The target is the flagellar motor protein MotB from an unclassified Paraburkholderia, possibly a single domain of it: MVFLITEGKVELSTRCDDMKVVDSFDVLNPIAQGLQKDATGNVLVEGHTDSVPISTAKYVSNWELSSARAGAVVRYLVERGIEPHRLAAIGRADNFPLVAGNDAAARAANRRVAIVVQY

The starting design is a helical minibinder of 73 residues: SRKAEELMVQLFVESLILLKKKAHLLPDDMKEKVENAEREGKEMLESGKYDKEKIEKIGSVVEDSFEFIRKLQ

Predicted complex (target, then binder):
């Protein structure tokens, strides 16, 4: 899980294994608890992939995979009591890497869901 | 922004509470770091005084601890 603070927003990300939507919802429980206590920010859920192109029956491209990652996390946050009007699900494909490069370490870091709270 | 720092510390504290419940999966030195980080995070929330460097250090404890547990599974 990676944390970034920038002016006017908070970003948290958690890794996803290759082709998986979400590895574990356990790490999302504390995030949901904190978001319930701070009801003022918009919550953008961004799905990301590594740079490896995909085309499967379930996911035609990294756009579909990243969108599915975001959607699964949004559904989970709603189930945990986050107001739906705060939430957006965004698929980014491989266009916004956290770590530059195409080695195994960079790919692992980039397979993630980011939760961006904007004020 | 004060709201952004407050939210981040709130999220870290909730994560550290979860990590404390999973302390049996952590080496003793990581357990101690988790306990110290939770205390420091709660102090910032109580005082309303936020220190970016302390926030980043607490974040590293959270990241390292979840990464360790992830590798066990």
């Amino acid at each position: 899980m990676v944390f970034l603070i920038t002016e006017g927003k908070v970003e948290l990300s958690t890794r996803c294994d290759d082709m998986k939507v979400v590895d574990s919802f356990d790490v999302l429980n504390p995030i949901a608890q904190g978001l319930q206590k701070d009801a003022t920010g918009n919550v953008l859920v961004e799905g990301h992939t590594d740079s490896v192109p995909i085309s499967t029956a379930k996911y035609v491209s990294n756009w579909e995979l990243s969108s599915a990652r975001a959607g699964a996390v949004v559904r989970y946050l709603v189930e945990r009591g986050i107001e739906p009007h705060r939430l957006a699900a965004i698929g980014r494909a491989d266009n916004f890497p956290l770590v530059a490069g195409n080695d195994a370490a960079a790919r692992a870091a980039n397979r993630r869901v980011a939760i961006v709270v904007q004020y | 922004s004060r709201k952004a720092e407050e939210l981040m510390v709130q999220l870290f504290v909730e994560s550290l509470i979860l990590l404390k419940k999973k302390a049996h999966l952590l080496p003793d030195d990581m357990k101690e770091k988790v306990e110290n980080a939770e205390r420091e995070g709660k102090e910032m929330l109580e005082s309303g005084k936020y220190d970016k460097e302390k926030i980043e250090k607490i974040g590293s404890v959270v990241e390292d601890s979840f990464e360790f547990i992830r590798k066990l599974q």

The site on MotB spans a helix and the neighboring strands. The helix presents Asp26, Val27, Pro30, Ile31, Gln33, Gly34, Leu35 and Lys37. The strands supply Phe3, Ile5, Val10, Arg15 and Val117, among others, and loops add Met1, Asp38 and Tyr119. The binder meets this surface with its first and third helices. All structures and binding effects described here are computed, and none has been tested by experiment. Each candidate is made by mutating the working design, the best binder so far, and is compared with it.

Once Leu11Gln is made, the binder is predicted to grip MotB more loosely than the starting design does. Leu11, on the first helix, lies against the target's Leu12, Ile31 and Gly34, a patch with no polar side chain. Glutamine is similar in size, but its amide would probably give up water there without finding a hydrogen-bond partner. The model cannot place this candidate reliably, so that explanation rests on the old contacts. Leucine stays.

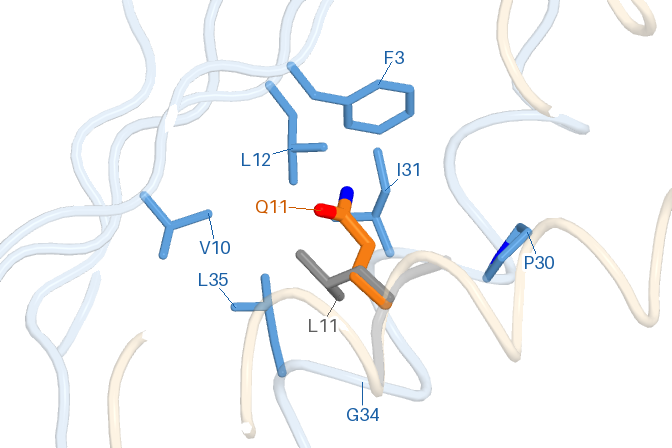
Leu11Gln, laid onto the earlier design's pose near the target's Leu12, Ile31 and Gly34, with the old side chain gray, the new one orange and target residues blue. Dashes in these pictures mark polar contacts in a single prediction; only those that persist from model to model count as bonds in the text.

Should Leu45Tyr, Glu63Asp and Ile69Val be adopted together, the target is expected to be held more weakly. Only Glu63, on the third helix, has steady contacts beforehand, resting on the target's Met1 and Phe3. Aspartate keeps the charge but is a methylene shorter and may not reach as well. The other mutations could disturb the binder's own packing, and with no dependable model of the complex the three cannot be told apart. None is kept.

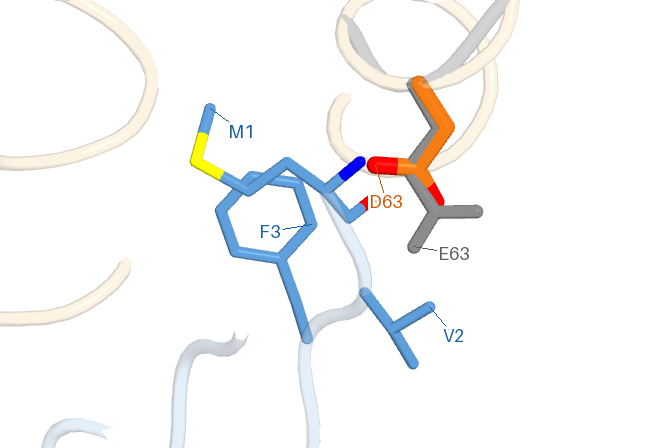
Glu63Asp, laid onto the earlier design's pose beside the target's Met1, Val2 and Phe3.

Swapped into the working design alone, Glu63Val impairs predicted binding. A nonpolar residue might seem a natural partner for the target's Met1 and Phe3, but valine is short, branches close to the backbone and favors helices less than glutamate does. The binding mode becomes uncertain. Glutamate's reach, its polar tip or both may matter, and it remains.

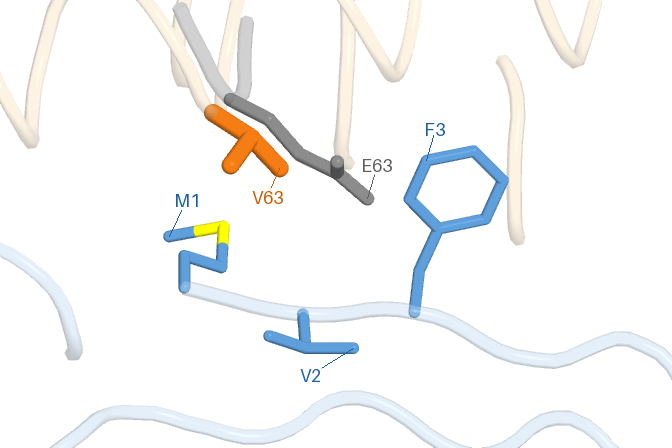
Glu63Val beside the target's Met1, Val2 and Phe3.

The Glu14Gln candidate shows reduced binding in the model. Glu14, on the first helix, lies along the target's Pro30 and Gln33 and forms a salt bridge with its Lys37. Glutamine preserves the shape while removing the charge. Although no reliable arrangement emerges for it, so conservative a mutation points to the ion pair as the likely loss, and it is discarded.

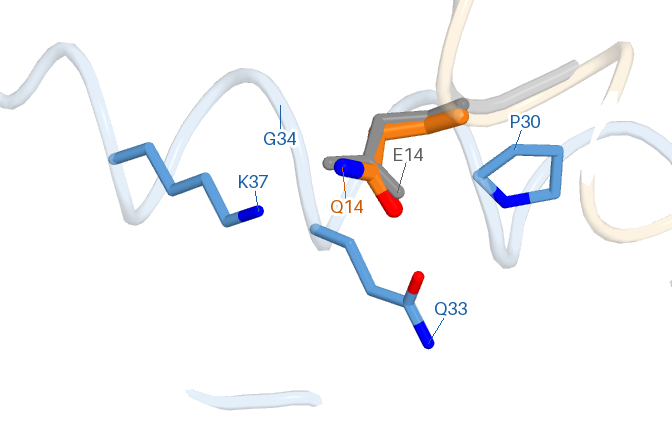
Glu14Gln with the target's Pro30, Gln33 and Lys37.

Per the model, Met8Phe probably lowers affinity. Met8, also on the first helix, fits among the target's strand residues Phe3, Ile5 and Val10. Methionine can bend to follow an uneven nonpolar surface, whereas a rigid ring may be unable to. The candidate finds no well-defined position, and methionine is retained.

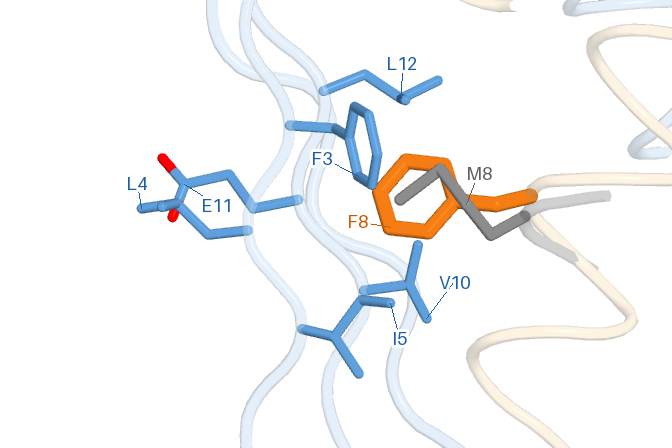
Met8Phe among the target's Phe3, Ile5 and Val10.

Once Met8Trp, Lys22Arg and Glu63Leu are combined, the computed grip is looser than that of the working design. Tryptophan puts a still larger ring at position 8. Arginine keeps the charge with which the binder's Lys22 pairs with the target's Asp26, while leucine removes the carboxylate at position 63. The result agrees with the earlier losses at positions 8 and 63, but the complex is poorly defined and no single cause can be assigned. All three are dropped.

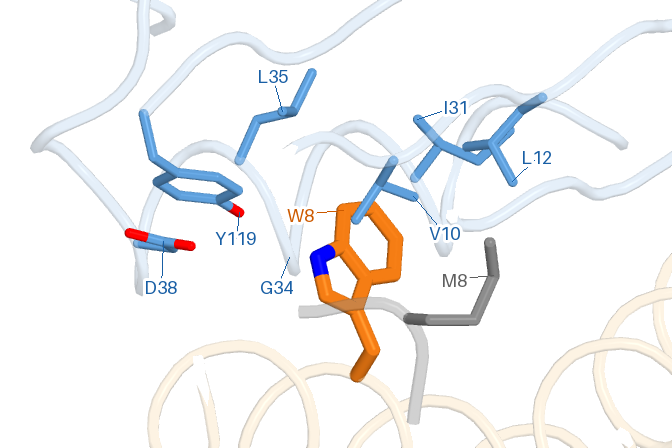
Met8Trp near the target's Val10, Leu12, Ile31 and Leu35.

Should Glu6Arg be adopted, the target is predicted to be held more tightly. Position 6 lies on the first helix, and neither glutamate nor arginine makes a lasting contact with MotB there, so the contacts do not explain the gain. Reversing the charge might alter long-range electrostatics or the behavior of the helix itself. Arg6 enters the working design.

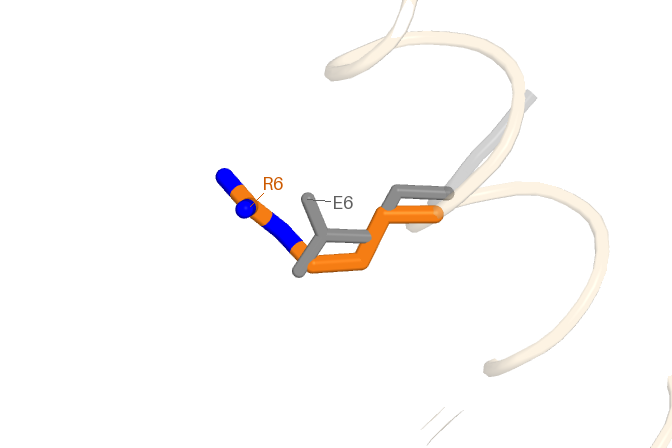
Glu6Arg, with no target residue close enough to be drawn.

Introduced together, Ala4Ser, Arg6Asn and Gln10Arg severely impair predicted binding. On the binder's first helix, Ala4 only grazes the target's Ile5, Lys9, Val10 and Tyr119, and Gln10 rests against its Lys37. Arginine at position 10 would bring like charges together, serine and asparagine are poorer helix formers than the residues they replace, and the benefit of Arg6 is given up. Any of these could contribute, since no trustworthy complex is obtained. The set is rejected.

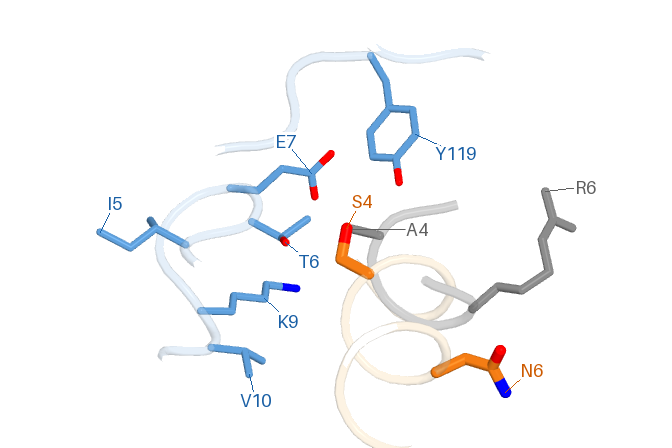
Ala4Ser and Arg6Asn, with the target's Ile5, Lys9, Val10 and Tyr119.

The Leu7Val candidate is computed to bind less well. Leu7, on the first helix, reaches a hollow bordered by the target's Val10, Asp38, Val117 and Tyr119. Valine is nonpolar too, but shorter and differently branched. Its placement is unresolved, though a poorer fit to the hollow is a reasonable inference. Leucine stays.

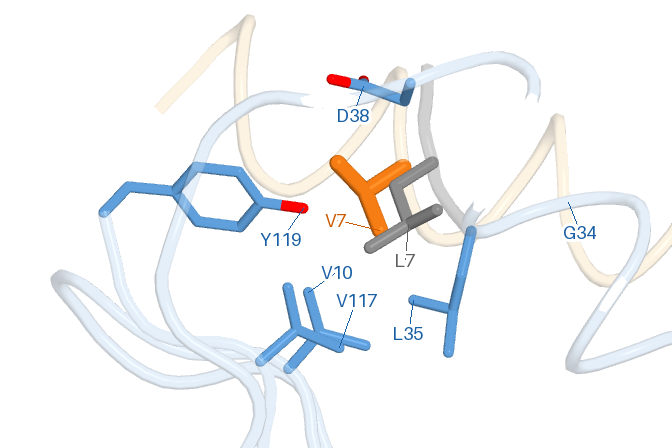
Leu7Val facing the target's Val10, Asp38, Val117 and Tyr119.

According to the model, the combination of Leu7Phe, Glu14Asp and Arg70Asn probably lowers affinity. Phenylalanine may crowd the hollow that holds Leu7, and aspartate shortens the binder's reach toward the target's Lys37. Asparagine removes a positive charge on the third helix that sits close to the target's Arg15, which in principle should relieve repulsion. Any such benefit is hidden in a candidate that does not dock convincingly, and none of the mutations is carried forward.

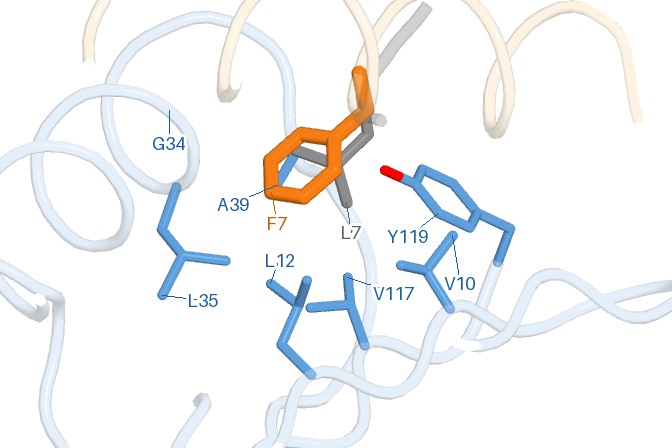
Leu7Phe among the target's Val10, Leu35, Val117 and Tyr119.

Once Phe12Leu is made, the binder is expected to grip more tightly than the working design does. Both side chains reach from the first helix to the target's Phe3. With leucine in place, the binder's Met8 picks up the target's Leu4, and its Glu63 shifts from the target's Phe3 to Val2. The smaller residue may let its neighbors settle more comfortably against the strand. Leu12 joins Arg6 in the working design.

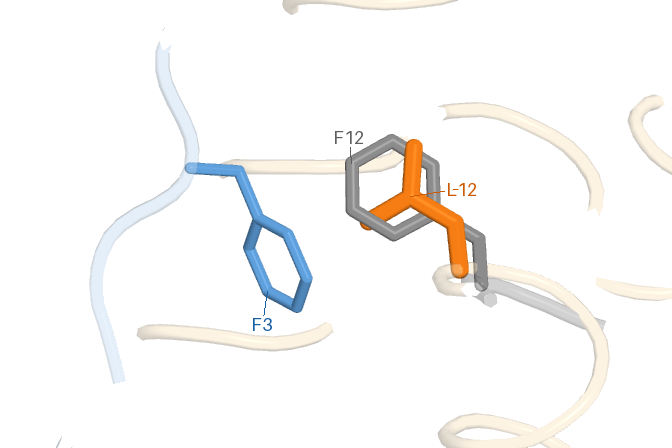
Phe12Leu against the target's Phe3.

Should Gly59Lys be adopted, the modeled hold on the target weakens. Gly59, on the third helix, has no steady partner on MotB. Lysine lies against the target's Phe3 and hydrogen-bonds to its backbone, and the binder's Glu63 returns to that residue as well. Meanwhile the binder's Met8 loses the target's Val10. That loss, or the cost of confining a flexible charged side chain, may outweigh the additions. Glycine is kept.

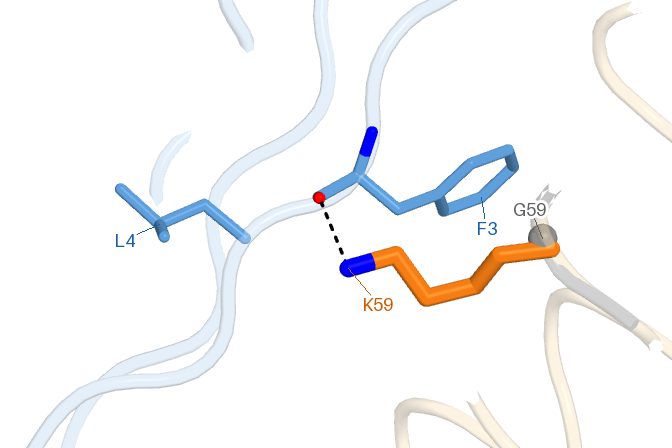
Gly59Lys beside the target's Phe3 and Leu4.

Swapped in as a group, Ser15Leu, Ile58Val and Asp64Asn greatly boost predicted binding. Ser15, on the first helix, merely brushes the target's Met1, Phe3, Pro30 and Ile31, whereas leucine nestles against Met1, Phe3 and Pro30. The binder's Leu18 also gains the target's Val27, and its Glu63 moves from Val2 back to Phe3. Positions 58 and 64, on the third helix, make no steady contact before or after. Filling a nonpolar gap is a plausible explanation, but no candidate isolates Leu15, so the credit belongs to the group. All three are carried forward.

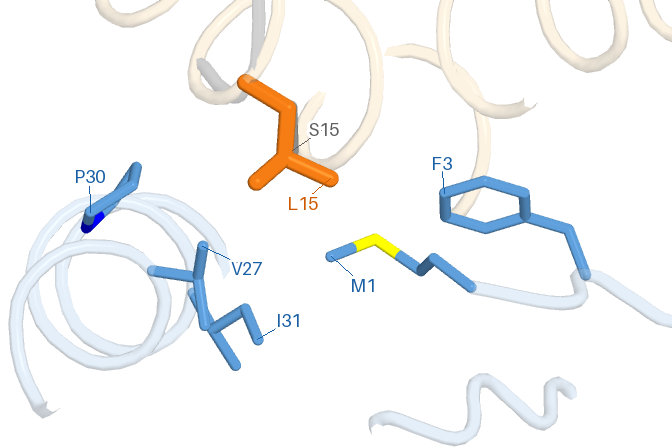
Ser15Leu among the target's Met1, Phe3, Val27, Pro30 and Ile31.

The Glu5Arg candidate shows weaker predicted binding. Glu5, on the first helix, has only a glancing contact with the target's Ile5. Arginine forms a salt bridge with the target's Asp26, but with the binder docked differently. The new ion pair thus belongs to another arrangement, apparently a less favorable one, and cannot be counted as an addition to the existing interface. Glutamate remains.

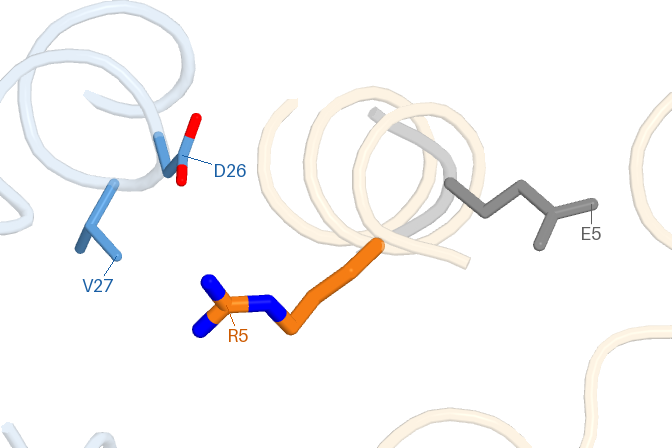
Glu5Arg near the target's Asp26 and Val27, with the old binder laid onto the new pose.

Per the model, Glu38Tyr probably lowers affinity sharply. Glu38 lies on the second helix and has no steady contact with MotB. Tyrosine meets the target's Val10, again in a changed binding mode. An exposed aromatic ring may offer a competing sticky surface, or the mutation may unsettle the helical bundle. It is not kept.

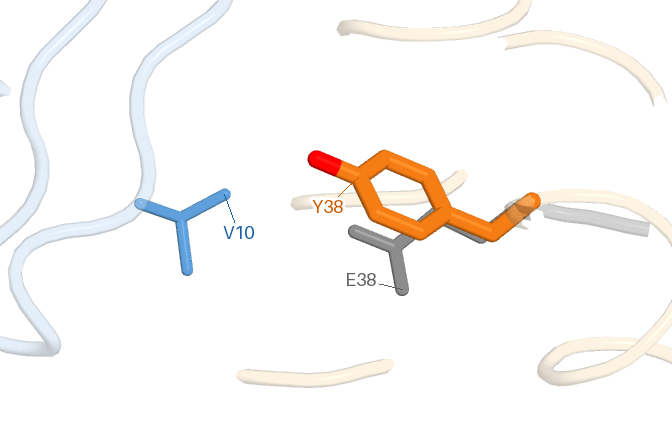
Glu38Tyr near the target's Val10, with the old binder laid onto the new pose.

Once Lys3Arg is made, the binder is predicted to grip about as tightly as the working design does. Near the start of the first helix, either residue lies against the target's Tyr119. Both are long and positively charged, which probably makes them interchangeable beside this ring. With nothing gained, lysine stays.

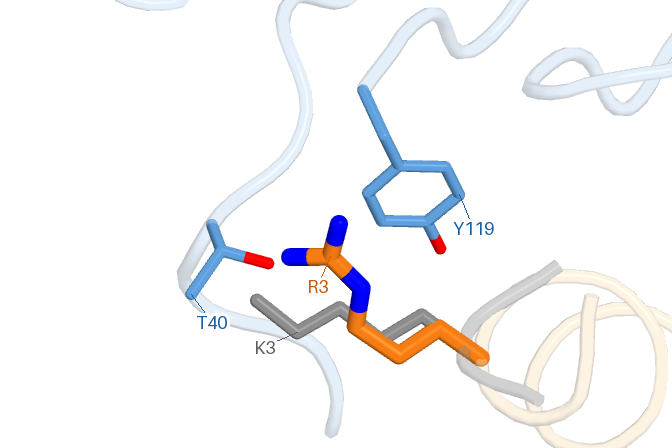
Lys3Arg beside the target's Tyr119 and Thr40.

Should Ile55Tyr be adopted, the target is expected to be held more weakly. Ile55, on the third helix, just skims the target's Ile5, and tyrosine makes fuller contact with it. The contacts therefore do not account for the decline, although the larger ring might fit less well within the binder. Isoleucine is retained.

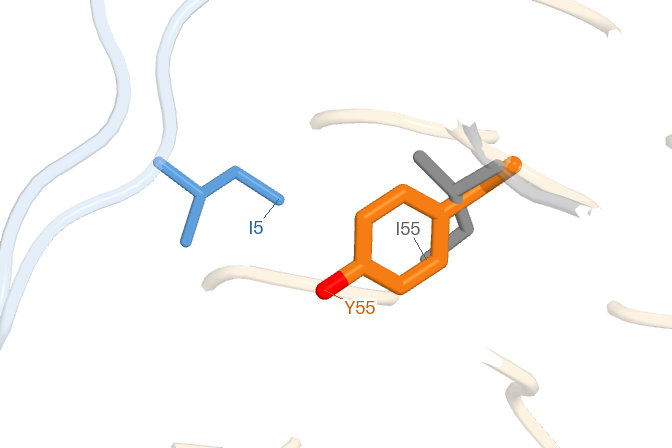
Ile55Tyr against the target's Ile5.

The best design overall carries Glu6Arg, Phe12Leu, Ser15Leu, Ile58Val and Asp64Asn, and is predicted to bind far better than the starting design, through a confidently modeled interface: SRKAERLMVQLLVELLILLKKKAHLLPDDMKEKVENAEREGKEMLESGKYDKEKIEKVGSVVENSFEFIRKLQ

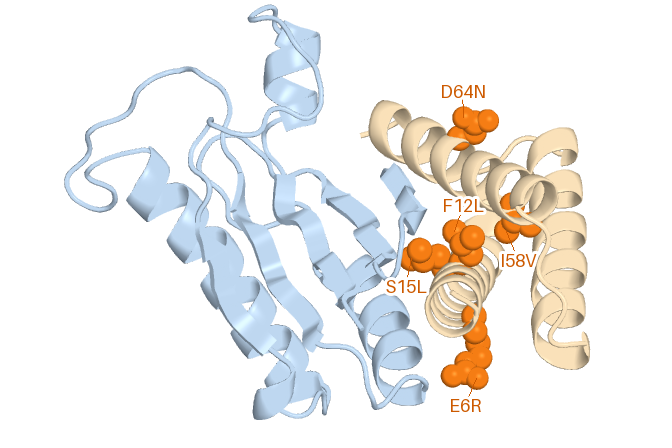
The final complex, with the target pale blue, the binder pale orange and the side chains that differ from the start as orange spheres.

The predictions favor a first helix that presents a stripe of medium-sized aliphatic side chains to MotB. Leu7 sits among the target's Val10, Leu35, Asp38 and Val117, Met8 covers its Phe3, Ile5 and Val10, and Leu11 lies over its Ile31 and Gly34. The binder's Leu12 and Leu15 converge on the target's Phe3, and Leu18 continues the stripe to its Val27 and Pro30. From the third helix, Val62, Glu63 and Phe66 close around the target's Met1, Phe3 and Val27, with Glu63 hydrogen-bonding to the backbone of Phe3.

At the rim, the favored design pairs Glu14 with the target's Lys37 and Lys22 with its Asp26, and either lysine or arginine serves beside its Tyr119. Arginine is preferred at binder position 6 for reasons the contacts leave open, while the binder's Arg70 remains close to the like-charged Arg15 of the target, a pairing never tested alone.

The predictions disfavor aromatic rings at binder positions 8 and 12, a shorter side chain at 7, a polar one at 11, loss of the charge at 14 and replacement of Glu63. They also argue against arginine at 5, tyrosine at 38 or 55 and lysine at 59, each of which makes a new contact yet lowers predicted binding. What this target appears to reward is a close nonpolar fit that leaves the surrounding contacts and the binding mode intact.